# A nanobody against a MarR-type domain

A tryptophan, set in a helix beside a tyrosine, was the most distinctive residue of the site considered here. It belonged to the target, an HTH marR-type domain-containing protein from Betaproteobacteria. The binder was a nanobody of 116 residues with three binding loops, CDR1, CDR2 and CDR3.

Target sequence: MDKTQTPFVSAYLRFLQLTKVVQALPDGQEMDANEQALLESVVLRWYENQPMTVREAISLAALGSPATLHKRITRLREKDMLSTLNLEGDRRAKFLIPTQRTLDFFQHLGQSMQQANTNQPA

Starting nanobody: QLQLVESGGGLVQAGGSMRLSCAASGSISIFGMGWHRQAPGKQRELVAAIVLDRIYYDDSVKGRFTISRDNTKNTVYLQMNSLKVEDTAVYYCARAIGVNAVPEYWGQGTQVTVSS

Structure prediction before any mutation:
């Protein structure tokens, strides 16, 4: 029996297979890869207790132009994946926070990561 | 409108333990949930907060208090051990965007009194 397996390569590839299924679910089915990348960036900052303003999010040059990013934020808000919060004292900063729908989507991705890490095929 | 209802307060002797609960009328899973307290004549202060698996404690309660949540019950808990007279306060449950953000929603409070 070959004991020099590459279990983390296989686990990651199984995770990629499973993410296609999650993206087909109602919570993820209308979101394209560019929208998901922006969502993940925004949600990670929120998780780190450093939530992103709309102004910061449209300045993520690696993800697109400001105009393109503004359209993606609008689409993500229309899909109920992101919401905004103004802080008291209104300096016109709008902070982006995830919605429950986003957490449900990420929960499914997390379950996929756990499933992909098993030694058994899906 | 989200409602937060605290329970579990009361009178306890110094060195004792008490567990507070905060029941939310809606989902708490993506928000910062926290416990604040206000002692007589003092400003309300953050005691503990939790967002997903990230937890904050004020230095005055570290090692004695434990915050936790059960998202399926929309409930947040504060286990308070080794209570001191200076822990006497009204304890408020709150929901915010994150640990350091100003809360959007507050409960009505529950009194905790620690007697010597």
């Amino acid at each position: 029996m070959d004991k020099t397996q590459t279990p983390f390569v296989s686990a990651y590839l199984r995770f990629l297979q499973l993410t296609k299924v999650v993206q087909a679910l109602p919570d993820g089915q209308e979101m394209d890869a560019n929208e998901q990348a922006l969502l993940e960036s925004v949600v990670l900052r929120w998780y780190e207790n450093q939530p992103m303003t709309v102004r910061e999010a449209i300045s993520l040059a690696a993800l697109g132009s400001p105009a393109t990013l503004h359209k993606r934020i609008t689409r993500l808000r229309e899909k109920d994946m992101l919401s905004t919060l103004n802080l008291e004292g209104d300096r016109r900063a709008k902070f982006l926070i995830p919605t429950q729908r986003t957490l449900d989507f990420f929960q499914h991705l997390g379950q996929s990561m756990q499933q992909a890490n098993t030694n058994q095929p899906a | 409108q989200l409602q937060l209802v605290e329970s579990g307060g009361g009178l306890v002797q110094a060195g004792g333990s008490m567990r507070l609960s905060c029941a939310a009328s809606g989902s708490i899973s993506i928000f910062g949930m926290g416990w604040h307290r206000q002692a007589p004549g003092k400003q309300r202060e953050l005691v503990a907060a939790i967002v997903l698996d990230r937890i904050y404690y004020d230095d005055s309660v570290k090692g004695r208090f434990t915050i936790s949540r059960d998202n399926t019950k929309n409930t947040v808990y504060l286990q308070m051990n080794s209570l001191k007279v200076e822990d006497t306060a009204v304890y408020y449950c709150a929901r915010a965007i994150g640990v350091n953000a100003v809360p959007e929603y507050w409960g009505q409070g529950t009194q905790v009194t620690v007697s010597s």

All structures were computed, and the effect of each mutation was inferred from the predicted interface, not measured. Each trial mutated the best design so far, called the reference, and was compared with it. Residues are numbered sequentially along each chain, not by an antibody scheme.

## The three binding loops

Trial 1 made the mutation D53G in CDR2. The starting nanobody could not be placed reliably on the target, so neither its Asp53 nor any other residue had assignable contacts. Against the reference, the variant lost on predicted affinity. Glycine removes a charged side chain and frees the backbone, and either effect might have mattered.

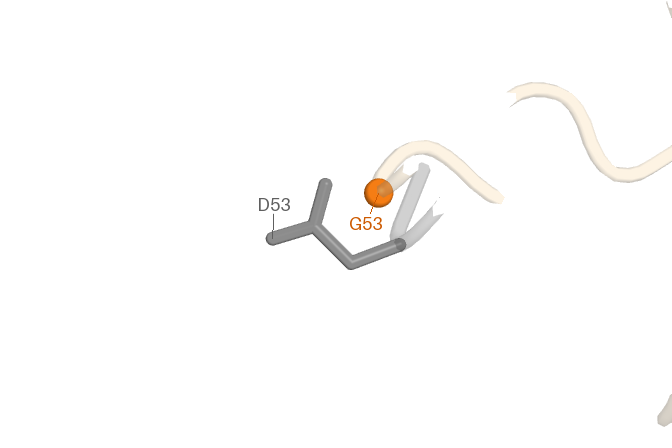
D53G, with the old binder laid onto the new pose, old side chain in gray and new residue in orange; target residues, blue in close-ups, are too distant to appear. Each close-up shows one of several predicted models, with close polar atoms joined by dashes; some don't hold up in repeat predictions, and the text doesn't count them.

Trial 2 replaced the branched Ile30 of CDR1 with an aromatic residue, I30F. In the model, this appeared to leave the nanobody worse at binding. Its placement stayed uncertain, although one possibility was that the ring needed more room than the position offered.

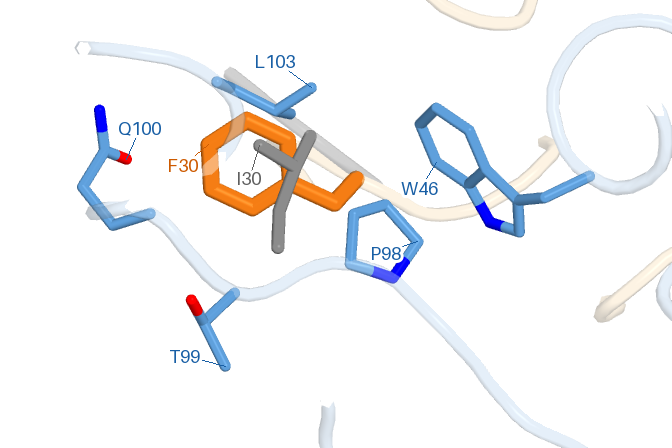
I30F with target residues Trp46, Pro98, Thr99, Gln100 and Leu103.

Trial 3, S27R, exchanged a small polar residue in CDR1 for a long, positively charged one. The variant's computed binding was weaker than that of the reference. There were no dependable contacts to explain the loss.

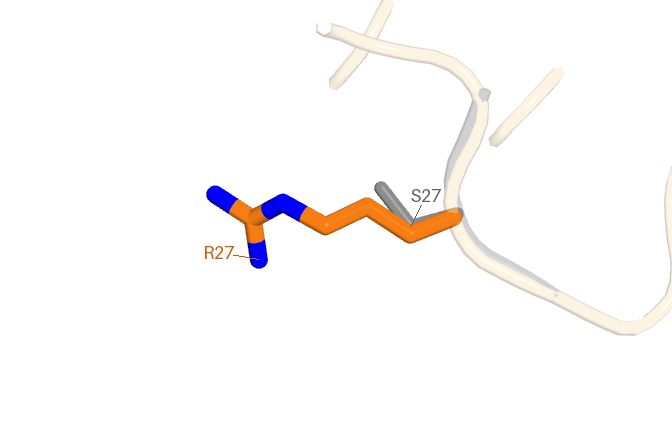
S27R, with the old binder laid onto the new pose and no target residue near enough to draw.

Trial 4, R54I, put a branched hydrocarbon in place of the charged Arg54 of CDR2. Judged against the reference, it conferred diminished binding in the prediction. Isoleucine lacks arginine's side-chain hydrogen-bond donors, a possible cost that the unsettled pose could not confirm.

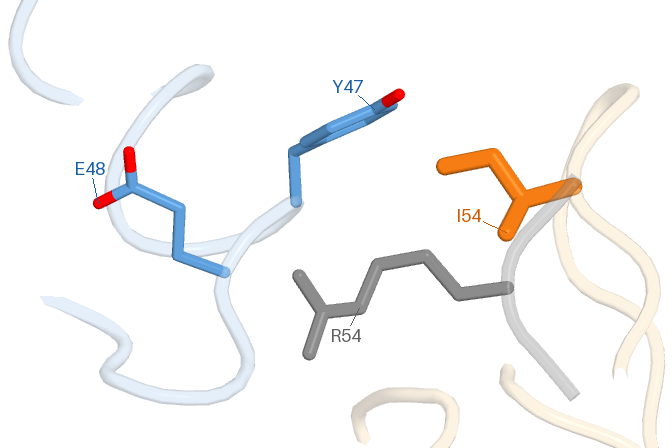
R54I with target residues Tyr47 and Glu48.

Trial 5 changed the nonpolar Val99 of CDR3 to a longer, polar residue, V99Q. The prediction marked it as probably a worse binder. The new amide had no identifiable partner, and the cause remained open.

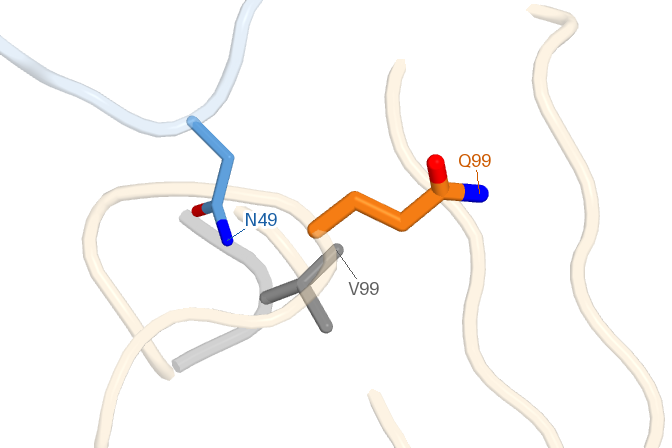
V99Q with the target's Asn49.

Trial 6, N100L, replaced the neighbouring amide of CDR3 with a hydrocarbon of similar size. The computed verdict was roughly neutral for binding, and the mutation was not kept. A tie between two poorly placed designs said little about what this position would need in a formed interface.

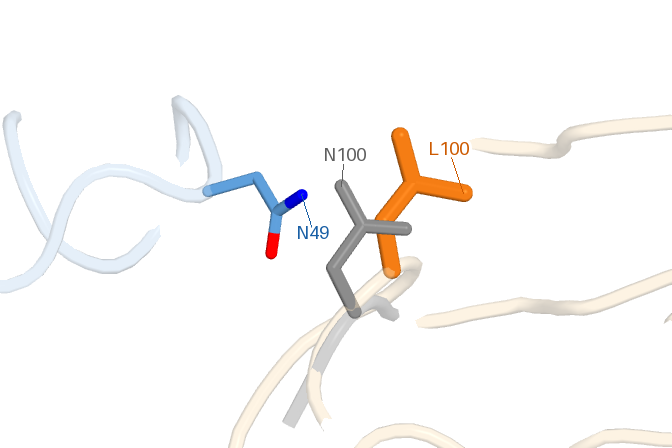
N100L with the target's Asn49.

Trial 7 shortened Leu52 of CDR2 to threonine, L52T. Against the reference, the variant was predicted to lose on affinity. No clear pose emerged, but the loss of hydrophobic surface was a plausible reason.

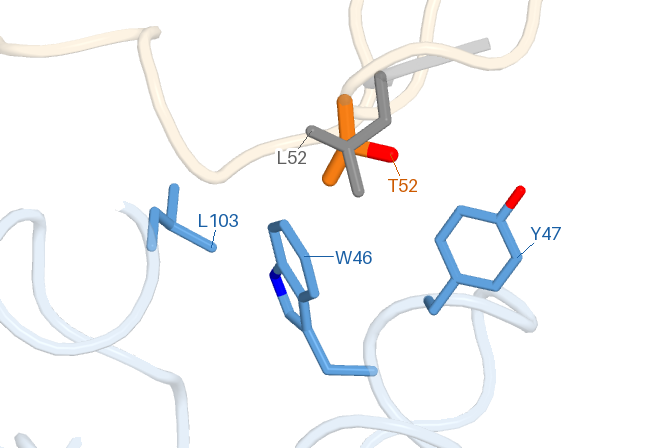
L52T with target residues Trp46, Tyr47 and Leu103.

Trial 8 returned to the binder's Asp53 with D53L, removing the charge while roughly preserving the shape. In the model, the nanobody appeared to bind less well, and its position remained undefined. Since glycine and leucine had both fallen short, the carboxylate itself was probably useful.

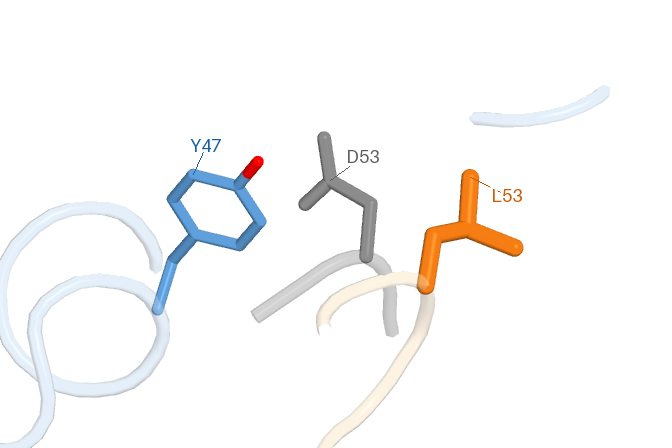
D53L with the target's Tyr47.

Trial 9 combined I30V, which removed a carbon in CDR1, with V102L, which added one in CDR3. Neither original residue had a known partner. The variant's predicted binding was stronger, and it became the reference with both mutations.

The nanobody now took up a definite pose. Its Val30 made a backbone hydrogen bond to the target's Trp46 and rested against the target's Thr99 and Leu103, while its Leu102 made no lasting contact. A compact side chain may have let the CDR1 backbone approach the tryptophan, but neither mutation was tried alone, so the credit could not be divided.

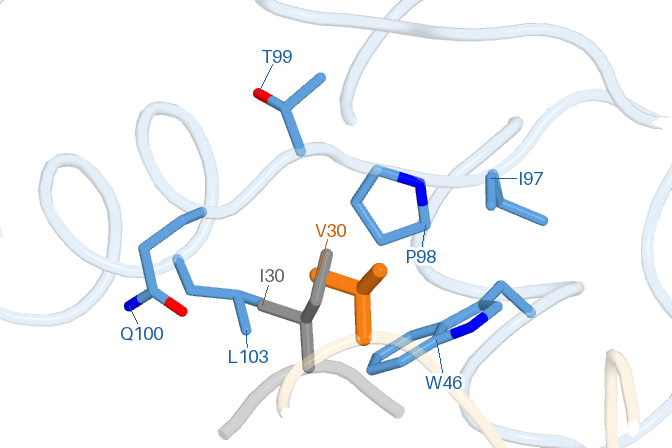
I30V with target residues Trp46, Ile97, Pro98, Thr99, Gln100 and Leu103.

## The helical face of the target

Trial 10 introduced L52N. In the reference, the binder's Leu52 lay against the target's aromatic pair, Trp46 and Tyr47. Judged against that design, the mutation diminished predicted binding, and the pose became uncertain. Asparagine is close to leucine in size but costly to strip of water, which suggested that the rings favored a nonpolar neighbour.

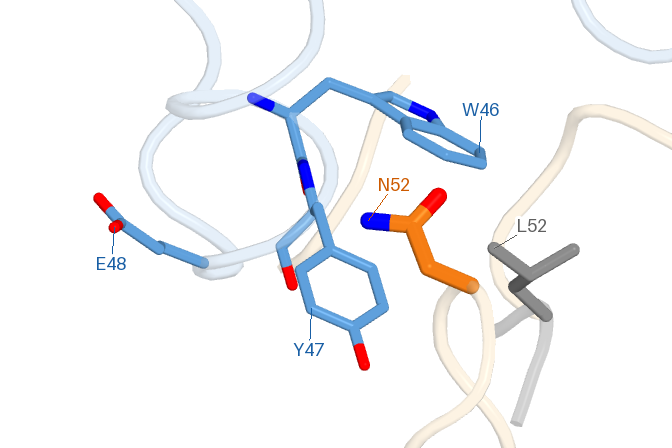
L52N laid onto the earlier design's pose, with target residues Trp46, Tyr47 and Glu48.

Trial 11, L52P, put proline in place of the same ring-covering leucine. The result was probably a worse binder, according to the model, and could not be positioned with confidence. Proline is nonpolar, but it is short and restricts the backbone, so it may have failed to reach the rings or distorted CDR2.

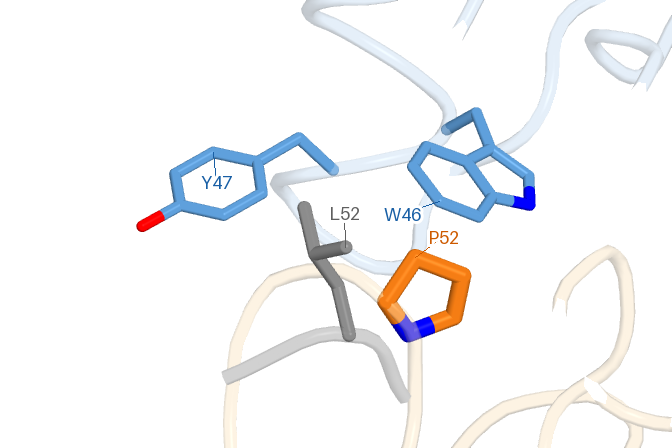
L52P laid onto the earlier design's pose, with target residues Trp46 and Tyr47.

Trial 12, L52M, offered the aromatic pair a flexible methionine instead of leucine. The predicted effect on binding was about neutral, and leucine stayed. The binder's Met52 kept the contacts with the target's Trp46 and Tyr47 and also reached its Leu103, to no evident benefit. Taken with threonine, asparagine and proline, this implied that the position needed a hydrophobic side chain of sufficient length.

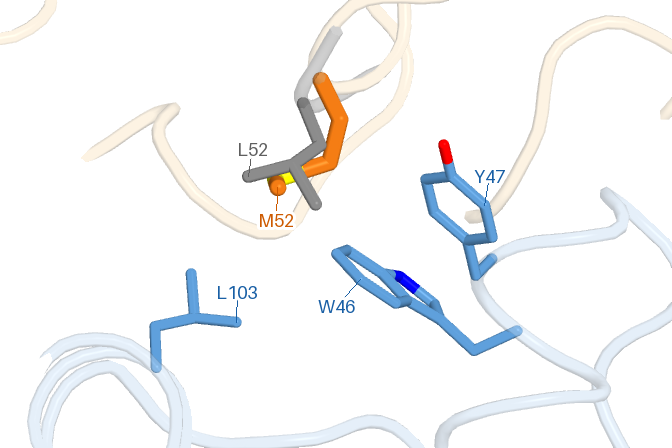
L52M with target residues Trp46, Tyr47 and Leu103.

Trial 13 paired S29T with D53L. The binder's Ser29 had been hydrogen-bonded to the target's Gln100, while its Asp53 both touched and hydrogen-bonded to the target's Tyr47. Against the reference, the double mutant lost on computed affinity and no longer had a reliable pose. Leucine's side chain cannot form hydrogen bonds, which fitted the earlier losses at position 53, although threonine's added methyl group could also have contributed.

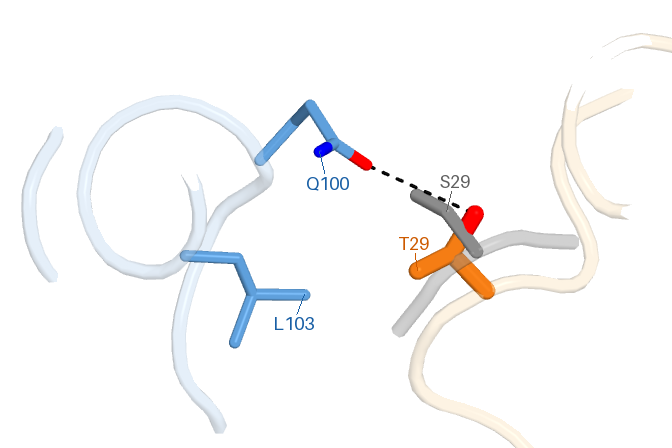
S29T with target residues Gln100 and Leu103.

## CDR3, CDR2 and the target's loops and strands

Trial 14 made P103I in CDR3, where Pro103 had no consistent contact with the target. In the model, this appeared to leave the nanobody far better at binding, and the variant became the reference.

The new Ile103 only grazed the target's Leu87. The larger change was at the target's loop residue Asn49, which gained a hydrogen bond from the binder's Asn100, along with packing and a backbone hydrogen bond from the binder's Ala101. Removing proline's constraint probably let CDR3 settle around this asparagine, whose amide can both donate and accept hydrogen bonds. The mutation thus seemed to act mainly through its neighbours.

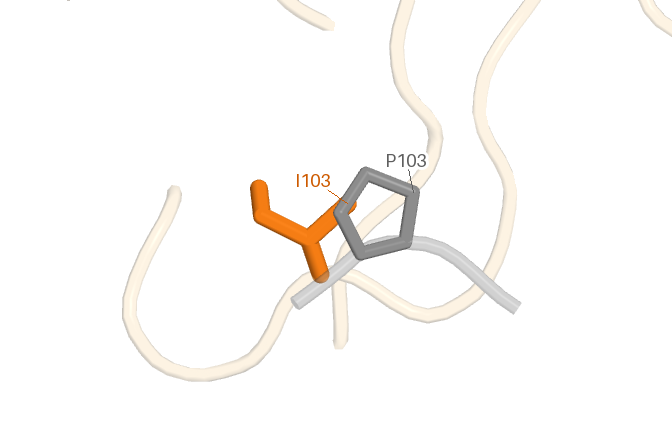
P103I, with no target residue near enough to draw.

Trial 15 combined L52H and R54N in CDR2. Leu52 had covered the target's aromatic pair, while Arg54 had leaned on the target's Tyr47 and hydrogen-bonded to its backbone. The variant's modelled binding was weaker than that of the reference.

Both new residues kept their predecessors' contacts, but the arrangement around the target's Asn49 shifted. The binder's Val51 came to touch it, Val99 redirected its backbone hydrogen bond to the backbone of Asn49, and Asn100 lost its hydrogen bonds there. Either this rearrangement or histidine's greater polarity could have been responsible, and the two mutations could not be separated.

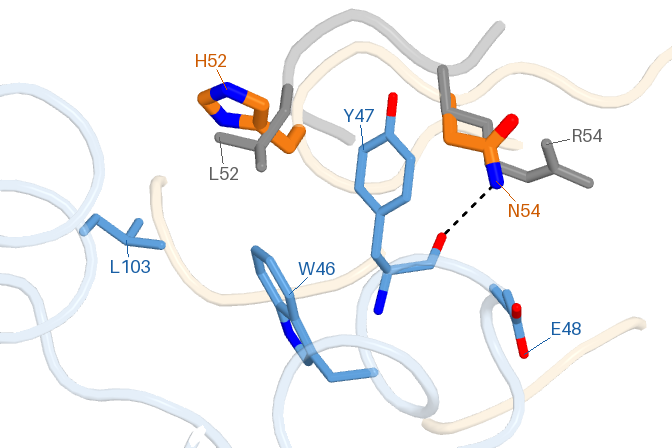
L52H and R54N with target residues Trp46, Tyr47, Glu48 and Leu103.

Trial 16 made I97V and L102R in CDR3. The binder's Ile97 had sat on a hydrophobic patch formed by the target's strand residues Leu85 and Phe95 and loop residues Pro51 and Leu87. By this stage the binder's Leu102 also touched Leu87 and Phe95. Judged against the reference, the pair greatly diminished predicted binding, and no dependable pose remained. Valine may have left a gap, and arginine may have brought a charge onto an oily surface, but their shares were unknown.

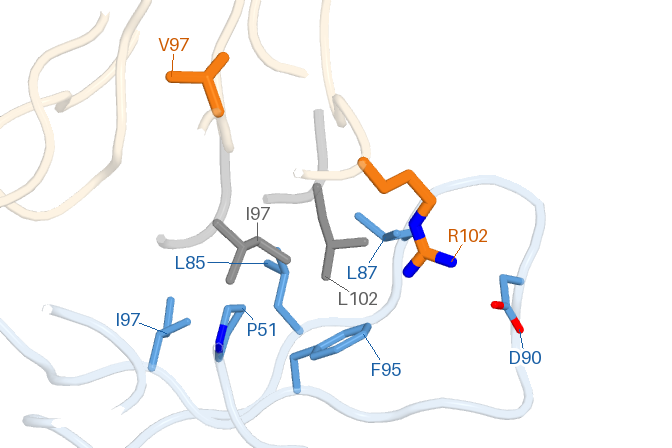
I97V and L102R laid onto the earlier design's pose, with target residues Pro51, Leu85, Leu87, Asp90, Phe95 and Ile97.

Trial 17 joined L52R to G98Q. The binder's Leu52 had rested on the aromatic pair, and its Gly98 had just brushed the target's Trp46 and Asn49. The model indicated that this was probably a far worse binder, with no settled placement. Arginine ran against the apparent nonpolar preference at position 52, while glutamine might have crowded the target or disfavored a backbone turn open to glycine. Either could have sufficed.

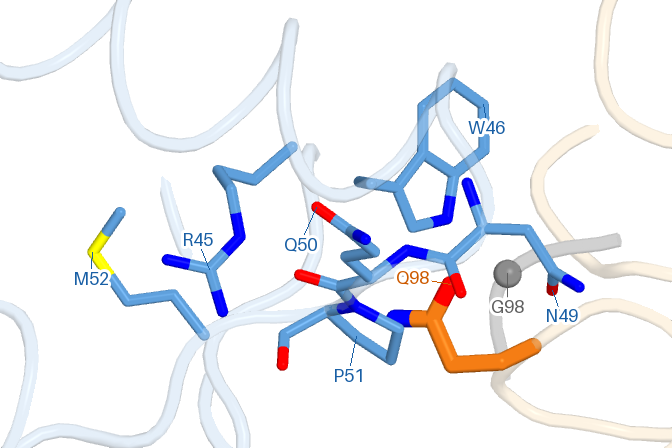
G98Q laid onto the earlier design's pose, with target residues Arg45, Trp46, Asn49, Gln50, Pro51 and Met52.

## Around the tryptophan

Trial 18 introduced V30F. The binder's Val30 had nestled against the target's Thr99 and Leu103, with its backbone hydrogen-bonded to the target's Trp46. The computed verdict was strongly destabilizing for binding, and the pose lost its definition. Phenylalanine had now done worse than both isoleucine and valine here, suggesting a space too tight for an aromatic ring.

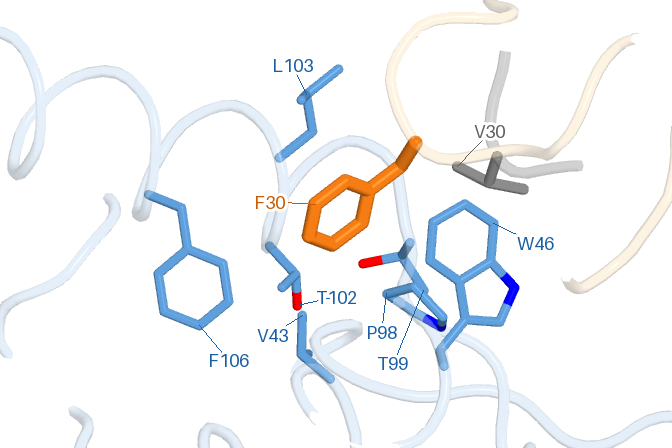
V30F with target residues Val43, Trp46, Pro98, Thr99, Thr102, Leu103 and Phe106.

Trial 19, V51L, lengthened a CDR2 side chain that already touched the target's Trp46. Against the reference, the variant won on predicted affinity by a wide margin and was kept. The binder's Leu51 still lay against Trp46, and its Asp53 regained packing against the target's Tyr47. Leucine's longer reach may have improved the fit to the tryptophan and adjusted the loop, although these modest contact changes did not fully explain so large a gain.

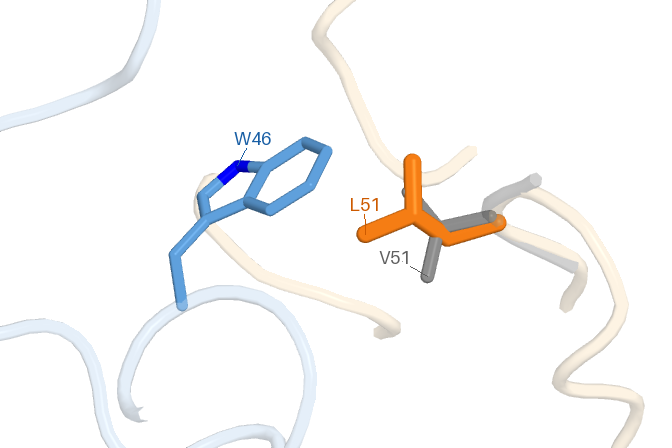
V51L with the target's Trp46.

## The assembled interface

The best design came from trial 19 and carried I30V, V51L, V102L and P103I. It was predicted to bind far better than the starting nanobody, through a confidently modelled interface.

Final nanobody: QLQLVESGGGLVQAGGSMRLSCAASGSISVFGMGWHRQAPGKQRELVAAILLDRIYYDDSVKGRFTISRDNTKNTVYLQMNSLKVEDTAVYYCARAIGVNALIEYWGQGTQVTVSS

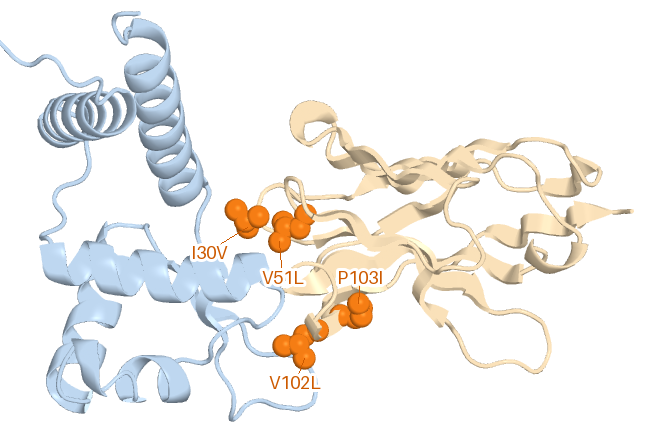
The whole final complex, with the target in pale blue, the binder in pale orange and the side chains that differ from the start as orange spheres.

The predictions favored a binder that surrounded the target's Trp46 and Tyr47. In CDR2, that meant leucine at position 51 and leucine or methionine at 52, with Asp53 and Arg54 supplying hydrogen bonds to the tyrosine. In CDR1, it meant a compact residue such as valine at 30, its backbone bonded to the tryptophan. On either side, the binder's Ser29 hydrogen-bonded to the target's Gln100, and its Phe31, never varied, lay on the target's Leu85 and Ile97.

In CDR3, the favored design covered the hydrophobic patch around the target's Leu87 and Phe95 with the binder's Ile97 and Leu102. Binder residues 99 to 101 held the target's Asn49, largely through backbone hydrogen bonds, an arrangement that was fuller with isoleucine than with proline at binder position 103.

The predictions disfavored phenylalanine at binder position 30, short or polar residues at 52, and loss of the carboxylate at 53. Arginine at 27, isoleucine at 54 and glutamine at 99 also fared worse, though only before a pose was established. Shortening residue 97, enlarging Gly98 and placing a charge at 102 all looked risky, with the caution that each was tested only alongside another mutation.